# An antibody Fv against ribosomal protein bS18

Target, bacterial small ribosomal subunit protein bS18: MTTANTNETAAAAAAKNRRNKKKKRVCAFCADNIDRIDYKDVARLRKYITERGKILPRRITGNCARHQRQLTKAIKRARQIALLPYTVE

Starting Fv: VH: QVQLVQSGAEVKKPGSSVKVSCKASGGNFRSWAIHWVRQAPGQGLEWMGIIEILVGNTYYNQRFKGRVTITADESTSTAYMELSSLRSEDTAVYYCARTDIDNPEGLFIDVWGQGTLVTVSS VL: DIVMTQTPLSLSVTPGQPASISCRSSQSLVNDDGDNQLHWYLQKPGQSPQLLIYEASNRFSGVPDRFSGSGSGTDFTLKISRVEAEDVGVYYCMQGLQPPYTFGQGTKLEIK

Co-folded model of the target and the binder:
């Protein structure tokens, strides 16, 4: 970090970079080298569902777009066959 | 080859309970979901509920309002359906049926048991 | 609950002639993969139901090619190109998209 941008631009850029760093999450599935999300892996899928049964949005999960699409499909398929409960109980 | 073999016919009095068994063979029972479907004489098919064996979760049709209990025993590869507080309108053939959650072609019922006639008469 | 409506409820067909059965659902049966969760079963007299068509259009193993399924979303059709005596029974559509799973009322097919 240079002091050359200490006015609005330098301090704002540093603060913005810190907020962007905290918003950037490593996709957990990429980090684990998971190519295809297994809808039968109920314990993993549960981490991405709220207590009311809503699927967490990408901005909360930090997953890449590809894995987030797979995650949504896997959760809905697991619900379809009762691997995950349709309602929280 | 996959088979579902059900227990024999039963005659029951109103207010009692019945428990029908469904023994599975010829595959990996742990990867199955077992449905229960009934058919009153001359009527259509009515879905009662499901047990998914891998996790043990159940889902019941609310039409039965807590009178149905579905269980399974992995050690014997057998699913059970118990219907309590029997009424004459519960007279029906009760089927078990399976979906294989590992089937790459999709999730659907592909094997049915032979059916179990339950007659409720006073 | 998803309501499944079959038409006709009864069908009498001359051997060798085609038959067509309609099934309509109260909401779309397409899942997130784009697959229709609609299945067709035949219950022959005195027998358990047997799978004919899964996911609207795929013939199950061992099912003769005179049976075909079509449709998407809420409107589905089962066709038999040339009805044979062994085809008698009651035909059911079933939605497998979400519990409680539901069947149509059934279509009884007879030979006249």
């Amino acid at each position: 970090m240079t002091t050359a941008n200490t006015n609005e631009t330098a301090a704002a850029a540093a603060a913005k970079n810190r907020r962007n760093k905290k918003k950037k999450r490593v996709c957990a599935f990429c980090a684990d080298n998971i190519d295809r999300i297994d809808y039968k892996d109920v314990a993993r899928l549960r981490k991405y569902i709220t207590e009311r049964g809503k699927i967490l949005p990408r901005r909360i999960t930090g997953n890449c777009a590809r894995h987030q699409r797979q995650l949504t499909k896997a959760i809905k398929r697991a619900r379809q066959i009762a691997l995950l409960p349709y309602t929280v109980e | 080859q996959v088979q579902l073999v059900q227990s024999g016919a039963e005659v029951k009095k109103p207010g009692s309970s019945v428990k029908v068994s469904c023994k599975a063979s010829g595959g990996n029972f742990r990867s199955w979901a077992i449905h229960w479907v009934r058919q009153a004489p001359g009527q259509g098919l009515e879905w009662m509920g499901i047990i998914e064996i891998l996790v043990g979760n159940t889902y019941y049709n609310q039409r039965f309002k807590g009178r149905v209990t579905i269980t399974a025993d992995e050690s014997t590869s057998t699913a059970y359906m118990e219907l309590s507080s029997l009424r004459s309108e519960d007279t029906a053939v009760y089927y078990c049926a399976r979906t294989d959650i590992d089937n790459p072609e999709g999730l659907f019922i592909d094997v049915w048991g032979q059916g179990t006639l339950v007659t409720v008469s006073s | 609950d998803i309501v499944m409506t079959q038409t006709p409820l009864s069908l009498s067909v001359t051997p060798g002639q085609p038959a067509s059965i309609s099934c309509r659902s109260s909401q779309s049966l397409v899942n997130d993969d784009g697959d229709n969760q609609l299945h067709w079963y035949l219950q022959k007299p005195g027998q358990s139901p047997q799978l004919l068509i899964y996911e609207a259009s795929n013939r199950f193993s061992g099912v003769p090619d005179r049976f075909s399924g079509s449709g998407s979303g809420t409107d589905f059709t089962l066709k038999i190109s040339r009805v044979e005596a062994e085809d008698v029974g009651v035909y059911y559509c079933m939605q497998g998209l979400q519990p409680p799973y539901t069947f149509g009322q059934g279509t009884k097919l007879e030979i006249k």

The site combines helical target residues (Val42, Thr72, Lys73, Lys76, Arg77, Arg79, Gln80, Ile81) with loop residues (Tyr39, Lys40, Ala82, Leu83, Leu84, Tyr86). Antibody residues are marked HC (heavy chain) or LC (light chain), and unmarked residues belong to the target. Numbering runs sequentially along each chain.

All structures and effects on binding are computed by a model rather than measured. Each trial is made from, and compared with, the parent, meaning the best design so far.

## The hydrophobic patch and its borders

Trial 1. HC Ile50 grazes Ile81 and Ala82, and LC Tyr101 hydrogen-bonds to the Gln80 backbone. What do HC I50R and LC Y101F do together?

Result: Predicted affinity falls sharply, and the Fv cannot be placed reliably. A bulky charge beside nonpolar residues, the missing tyrosine hydroxyl, or both may be responsible.

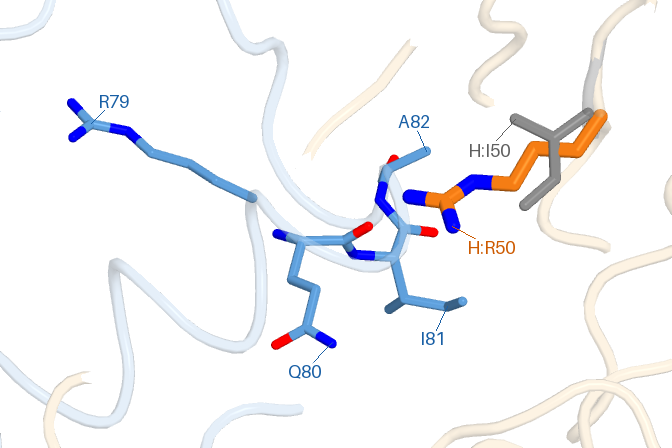
HC I50R overlaid on the parent's pose, with the old side chain gray, the new one orange, and target residues Arg79 to Ala82 blue. Throughout, dashed lines are the polar contacts of just the one model drawn; the description keeps to bonds found in a majority of the models.

Trial 2. HC Val55 rests against Val42. How does the similarly shaped replacement HC V55T fare?

Result: The variant is expected to be a much weaker binder, with no dependable pose. Threonine trades a methyl for a hydroxyl, which probably sheds water without finding a polar partner.

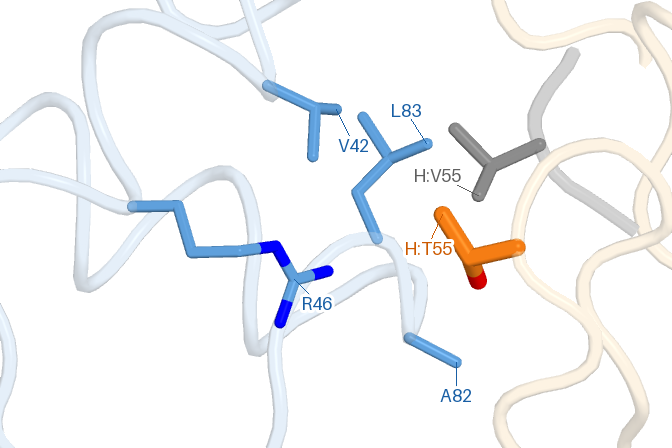
HC V55T with target Val42, Arg46, Ala82 and Leu83.

Trial 3. HC Ile101 lies against Lys40, Ile81 and Leu83, and its backbone hydrogen-bonds to Tyr39. What follows from HC I101D?

Result: Predicted affinity decreases greatly, and the binding geometry is uncertain. Aspartate could in principle pair with Lys40, but burying its charge against Ile81 and Leu83 likely costs more.

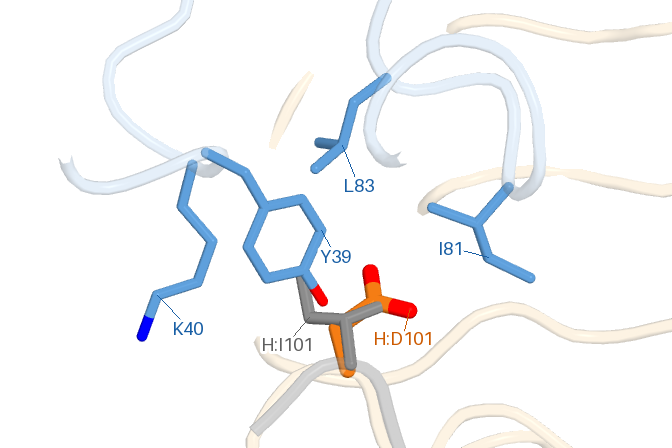
HC I101D overlaid on the parent's pose, among target Tyr39, Lys40, Ile81 and Leu83.

Trial 4. HC Thr99 touches Ile81, and LC Pro99 meets Tyr86. What happens with HC T99Y and LC P99Q?

Result: The pair is predicted to diminish binding severely, leaving no trustworthy pose. The new tyrosine may crowd Ile81, or glutamine may suit the Tyr86 ring poorly.

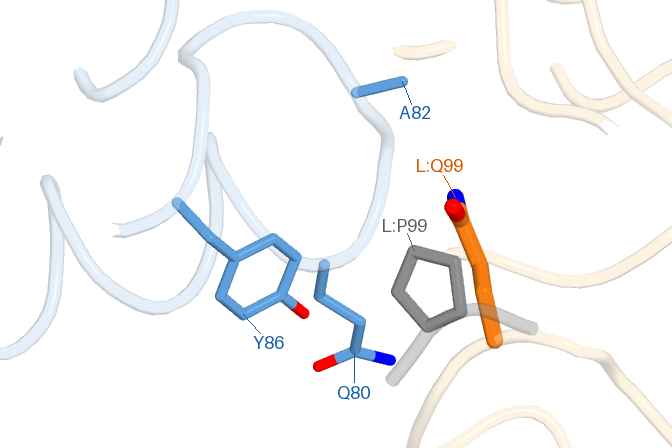
LC P99Q with target Gln80, Ala82 and Tyr86.

## Gln80 and the basic residues

Trial 5. HC Gly106 brushes Arg77, and LC Gln37 hydrogen-bonds to Gln80. What is the effect of HC G106L with LC Q37L?

Result: Predicted affinity is about unchanged, and the parent stays. LC Leu37 leans on Gln80, while HC Leu106 finds no lasting contact. HC Pro104 gains contact with Tyr39 and a backbone hydrogen bond to Arg77, and LC Asp33 settles against Lys73. However, HC Leu107 loses its packing with Arg77 and Gln80, as does HC Asp102 with Lys40. Gains and losses plausibly cancel.

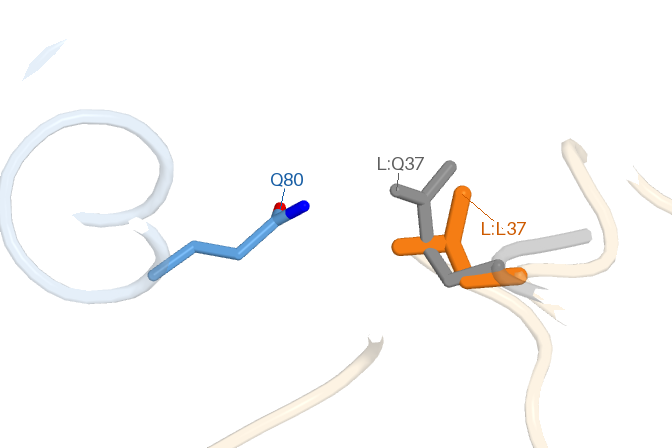
LC Q37L beside target Gln80.

Trial 6. LC Gln37 hydrogen-bonds to Gln80, which LC Leu97 only skims. How does LC Q37L fare alongside LC L97I?

Result: Predicted affinity decreases, and the new contacts cannot be assigned. LC Q37L was tolerated in trial 5, so either isoleucine's branching near the backbone is unfavorable, or HC G106L had offset the lost hydrogen bond.

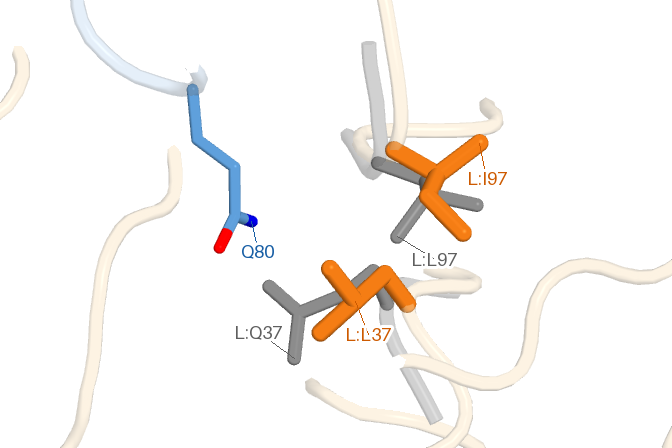
LC L97I and LC Q37L around target Gln80.

Trial 7. HC Asp102 forms a salt bridge with Lys40, and LC Asp32 forms one with Lys76. What comes of HC D102Q plus LC D32Q?

Result: Predicted affinity holds roughly steady, and the parent is retained. HC Gln102 still touches Lys40, LC Gln32 lies along Lys73, Lys76 and Arg77, and LC Asp33 gains a salt bridge to Arg77. These contacts may compensate for the lost charge pairs.

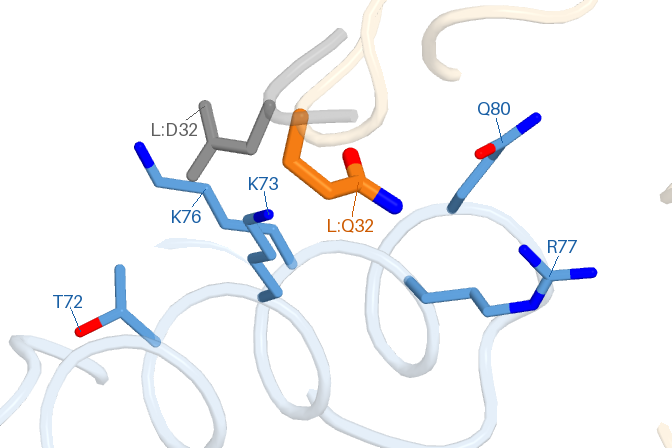
LC D32Q with target Lys73, Lys76 and Arg77.

Trial 8. LC Asp32 pairs with Lys76, and LC Asp33 with Lys73. What if LC D32Q is combined with LC D33K?

Result: Predicted affinity falls steeply, and no reliable complex emerges. Since LC D32Q was tolerated in trial 7, the likelier cause is the new lysine, which removes another negative charge and may repel the basic helix.

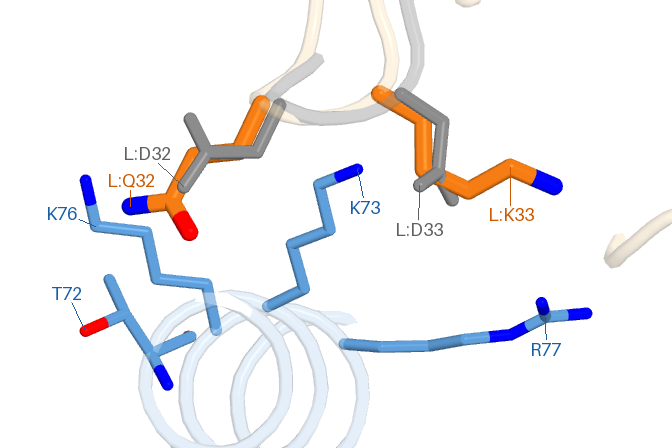
LC D32Q and LC D33K overlaid on the parent's pose, near target Lys73, Lys76 and Arg77.

Trial 9. HC Trp32 has no persistent target contact, while HC Asp102 makes its salt bridge with Lys40. How do HC W32F and HC D102N perform?

Result: Predicted affinity rises, and this design becomes the parent. HC Asn102 stays against Lys40 and hydrogen-bonds to it, while HC Phe32 remains without a steady partner. A neutral amide may be cheaper to strip of water, or phenylalanine may help indirectly; the effects are not separated.

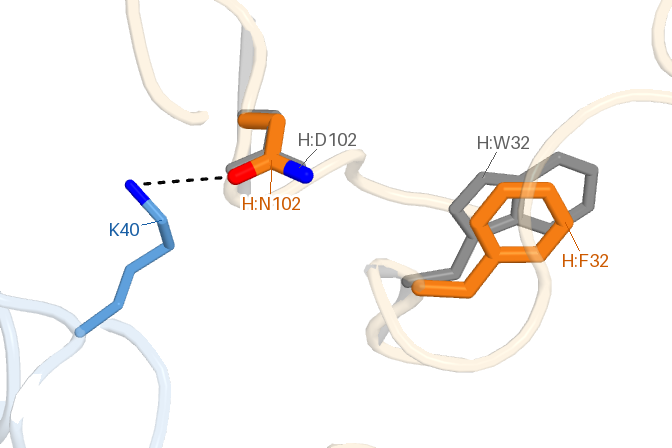
HC D102N and HC W32F, with target Lys40.

## CDR-H2 and the surrounding loops

Trial 10. HC Ile50 lightly touches Ile81 and Ala82, and LC Asp35 makes no consistent target contact. What do HC I50P and LC D35N bring?

Result: The design is expected to be a stronger binder, and both replacements carry forward. Neither new residue steadily engages the target, but HC Val55 now reaches Leu83 and HC Asn57 rests against Ala82. Proline may reposition CDR-H2, though the direct contacts do not explain the gain or show which replacement matters.

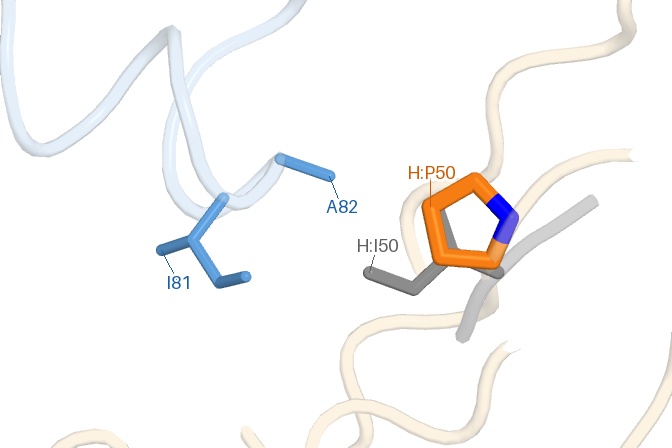
HC I50P near target Ile81 and Ala82.

Trial 11. HC Val55 now contacts both Val42 and Leu83. What does HC V55T do in this parent?

Result: It is again predicted to diminish binding greatly, with an unresolved pose. The same outcome in two backgrounds supports a need for a nonpolar side chain here.

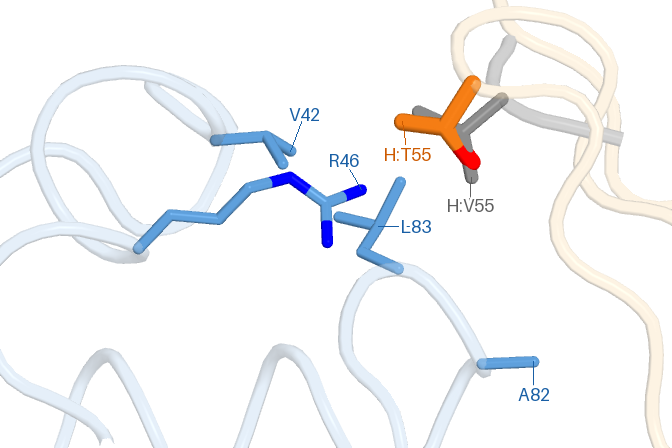
HC V55T among target Val42, Arg46, Ala82 and Leu83.

Trial 12. HC Leu54 sits against Leu83, and LC Gln37 hydrogen-bonds to Gln80. What follows from HC L54V with LC Q37Y?

Result: Predicted affinity decreases sharply, and the Fv's placement is uncertain. Valine may be too short to reach Leu83, and tyrosine may be too large beside Gln80.

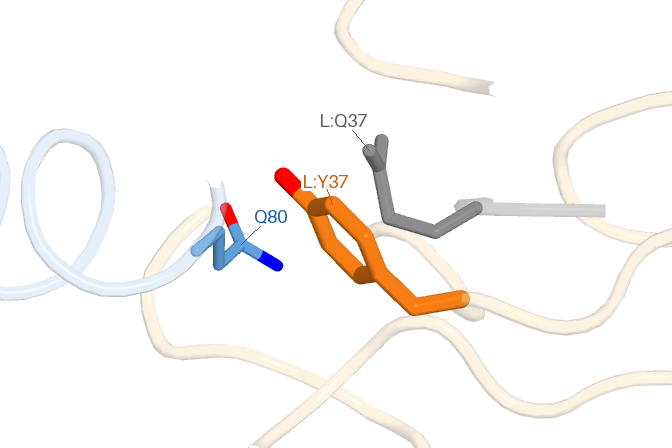
LC Q37Y beside target Gln80.

Trial 13. HC Glu52 lies against Ala82 and Leu83, and HC Thr99 against Ile81. How do HC E52M and HC T99W fare?

Result: A far weaker binder is expected, and its contacts cannot be read with confidence. Tryptophan may overfill the space by Ile81, although losing the glutamate could also matter.

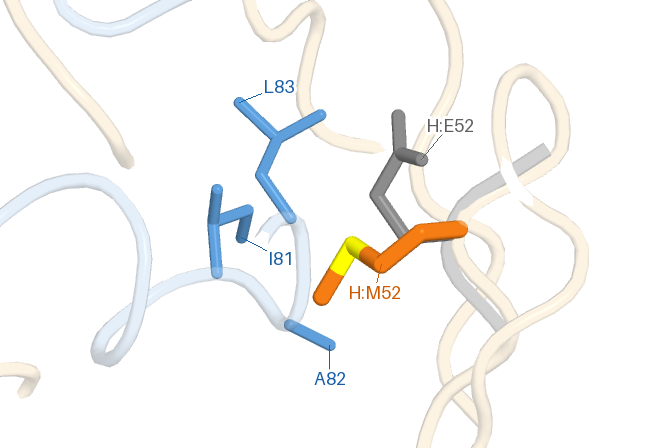
HC E52M overlaid on the parent's pose, with target Ile81, Ala82 and Leu83.

Trial 14. HC Glu52 contacts Ala82 and Leu83, and LC Gln98 contacts Tyr86. What happens with HC E52L and LC Q98L?

Result: Predicted affinity falls a long way. HC Leu52 adds contact with Ile81, LC Leu98 still meets Tyr86, and LC Gln37 gains packing with Gln80. Yet HC Leu54 loses Leu83, and HC Asn57 loses both its packing with Ala82 and its hydrogen bond to that backbone. The added hydrophobic contact may come at the expense of CDR-H2's fit.

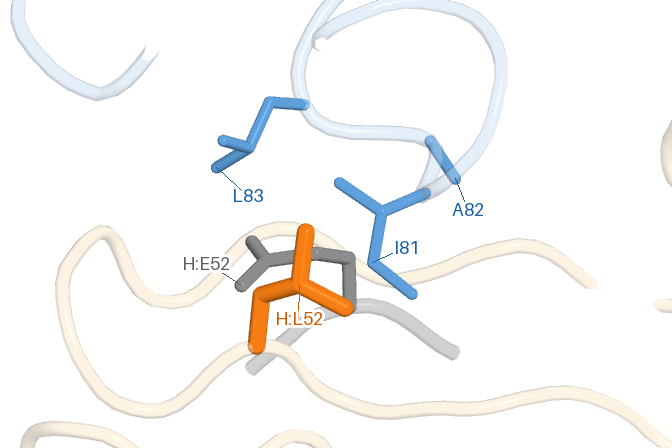
HC E52L with target Ile81, Ala82 and Leu83.

## CDR-L3 and the neighboring loops

Trial 15. HC Thr99 meets Ile81, and LC Gln98 meets Tyr86. What is the effect of HC T99L plus LC Q98I?

Result: The pair is predicted to diminish binding greatly. Both new side chains keep those partners, but packing is lost between HC Ala33 and Ile81, HC Asn57 and Ala82, and HC Tyr59 and Tyr86. The larger leucine may push its neighbors off the target, though LC Q98I could contribute.

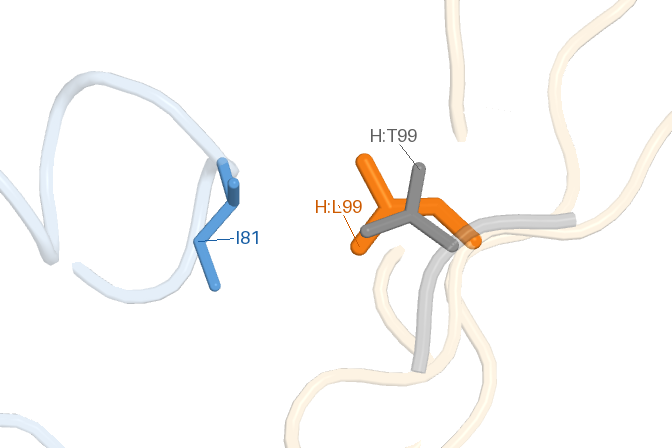
HC T99L beside target Ile81.

Trial 16. LC Pro99 rests against Tyr86. What does LC P99L do on its own?

Result: Predicted affinity increases, making this the new parent. LC Leu99 touches both Ala82 and Tyr86, and its backbone hydrogen-bonds to Tyr86. Leucine offers longer nonpolar reach and the backbone NH that proline lacks. These features apparently outweigh the lost packing of HC Asn57 with Ala82 and HC Tyr59 with Tyr86. Glutamine also supplied an NH in trial 4, but it is polar and came with HC T99Y.

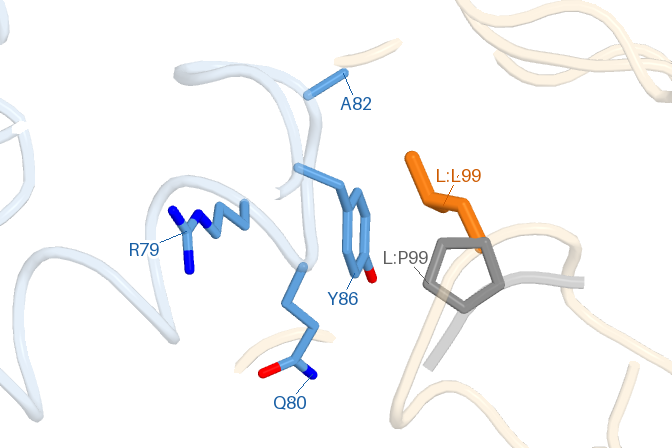
LC P99L with target Arg79, Gln80, Ala82 and Tyr86.

Trial 17. LC Asp32 lies against Lys73 and Lys76, forming a salt bridge with the latter, and LC Leu97 grazes Gln80. What comes of LC D32W with LC L97T?

Result: Predicted affinity falls, so the parent stands. LC Trp32 spreads over Lys73, Lys76 and Arg77 without the salt bridge, and LC Thr97 still only skims Gln80. Neutral glutamine was tolerated in trial 7, so tryptophan's bulk or the loss of LC Leu97 may matter more than charge.

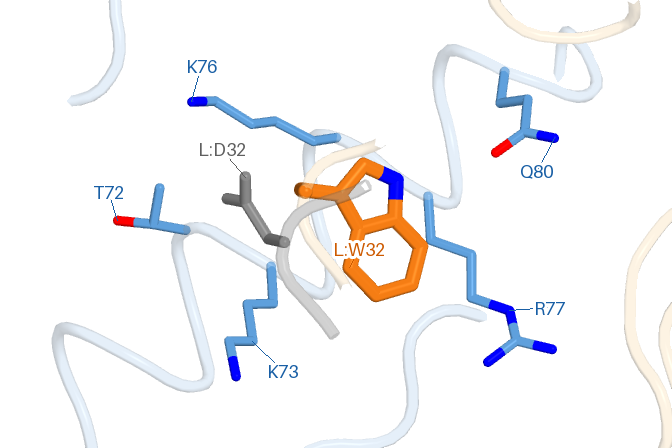
LC D32W with target Lys73, Lys76, Arg77 and Gln80.

## The whole interface

The best design comes from trial 16 and carries HC W32F, HC I50P, HC D102N, LC D35N and LC P99L. It is expected to be a much stronger binder than the starting Fv, and its interface is modelled with confidence.

Final Fv: VH: QVQLVQSGAEVKKPGSSVKVSCKASGGNFRSFAIHWVRQAPGQGLEWMGPIEILVGNTYYNQRFKGRVTITADESTSTAYMELSSLRSEDTAVYYCARTDINNPEGLFIDVWGQGTLVTVSS VL: DIVMTQTPLSLSVTPGQPASISCRSSQSLVNDDGNNQLHWYLQKPGQSPQLLIYEASNRFSGVPDRFSGSGSGTDFTLKISRVEAEDVGVYYCMQGLQLPYTFGQGTKLEIK

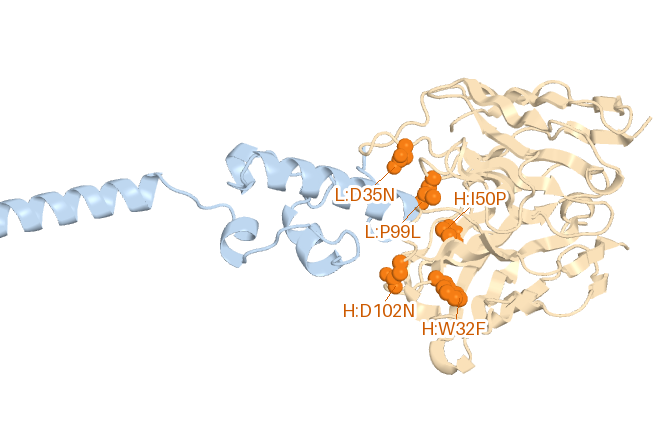
The final complex, with the target pale blue, the Fv pale orange, and side chains that differ from the start as orange spheres.

The predictions favor closely fitted nonpolar side chains over Val42, Ile81 and Leu83, supplied by HC Ala33, HC Leu54, HC Val55, HC Ile101 and HC Leu107. Single replacements give the clearest support for keeping HC Val55 and HC Ile101, and for placing LC Leu99 against Ala82 and Tyr86. Paired replacements suggest keeping the small HC Thr99, as well as HC Glu52.

Around this patch, the favored design hydrogen-bonds to the target backbone through HC Asn57 and LC Tyr101, to Gln80 through LC Gln37 and the LC Gly96 backbone, and to Lys40 through the neutral HC Asn102. LC Asp32 and LC Asp33 complement the basic helix, although the charge on LC Asp32 appears negotiable.

The predictions argue against polar replacements for HC Val55 or HC Ile101 and, less directly, against larger residues at HC position 99 or a positive charge facing Lys73. They favor extra hydrophobic contact where it leaves the neighboring hydrogen bonds intact.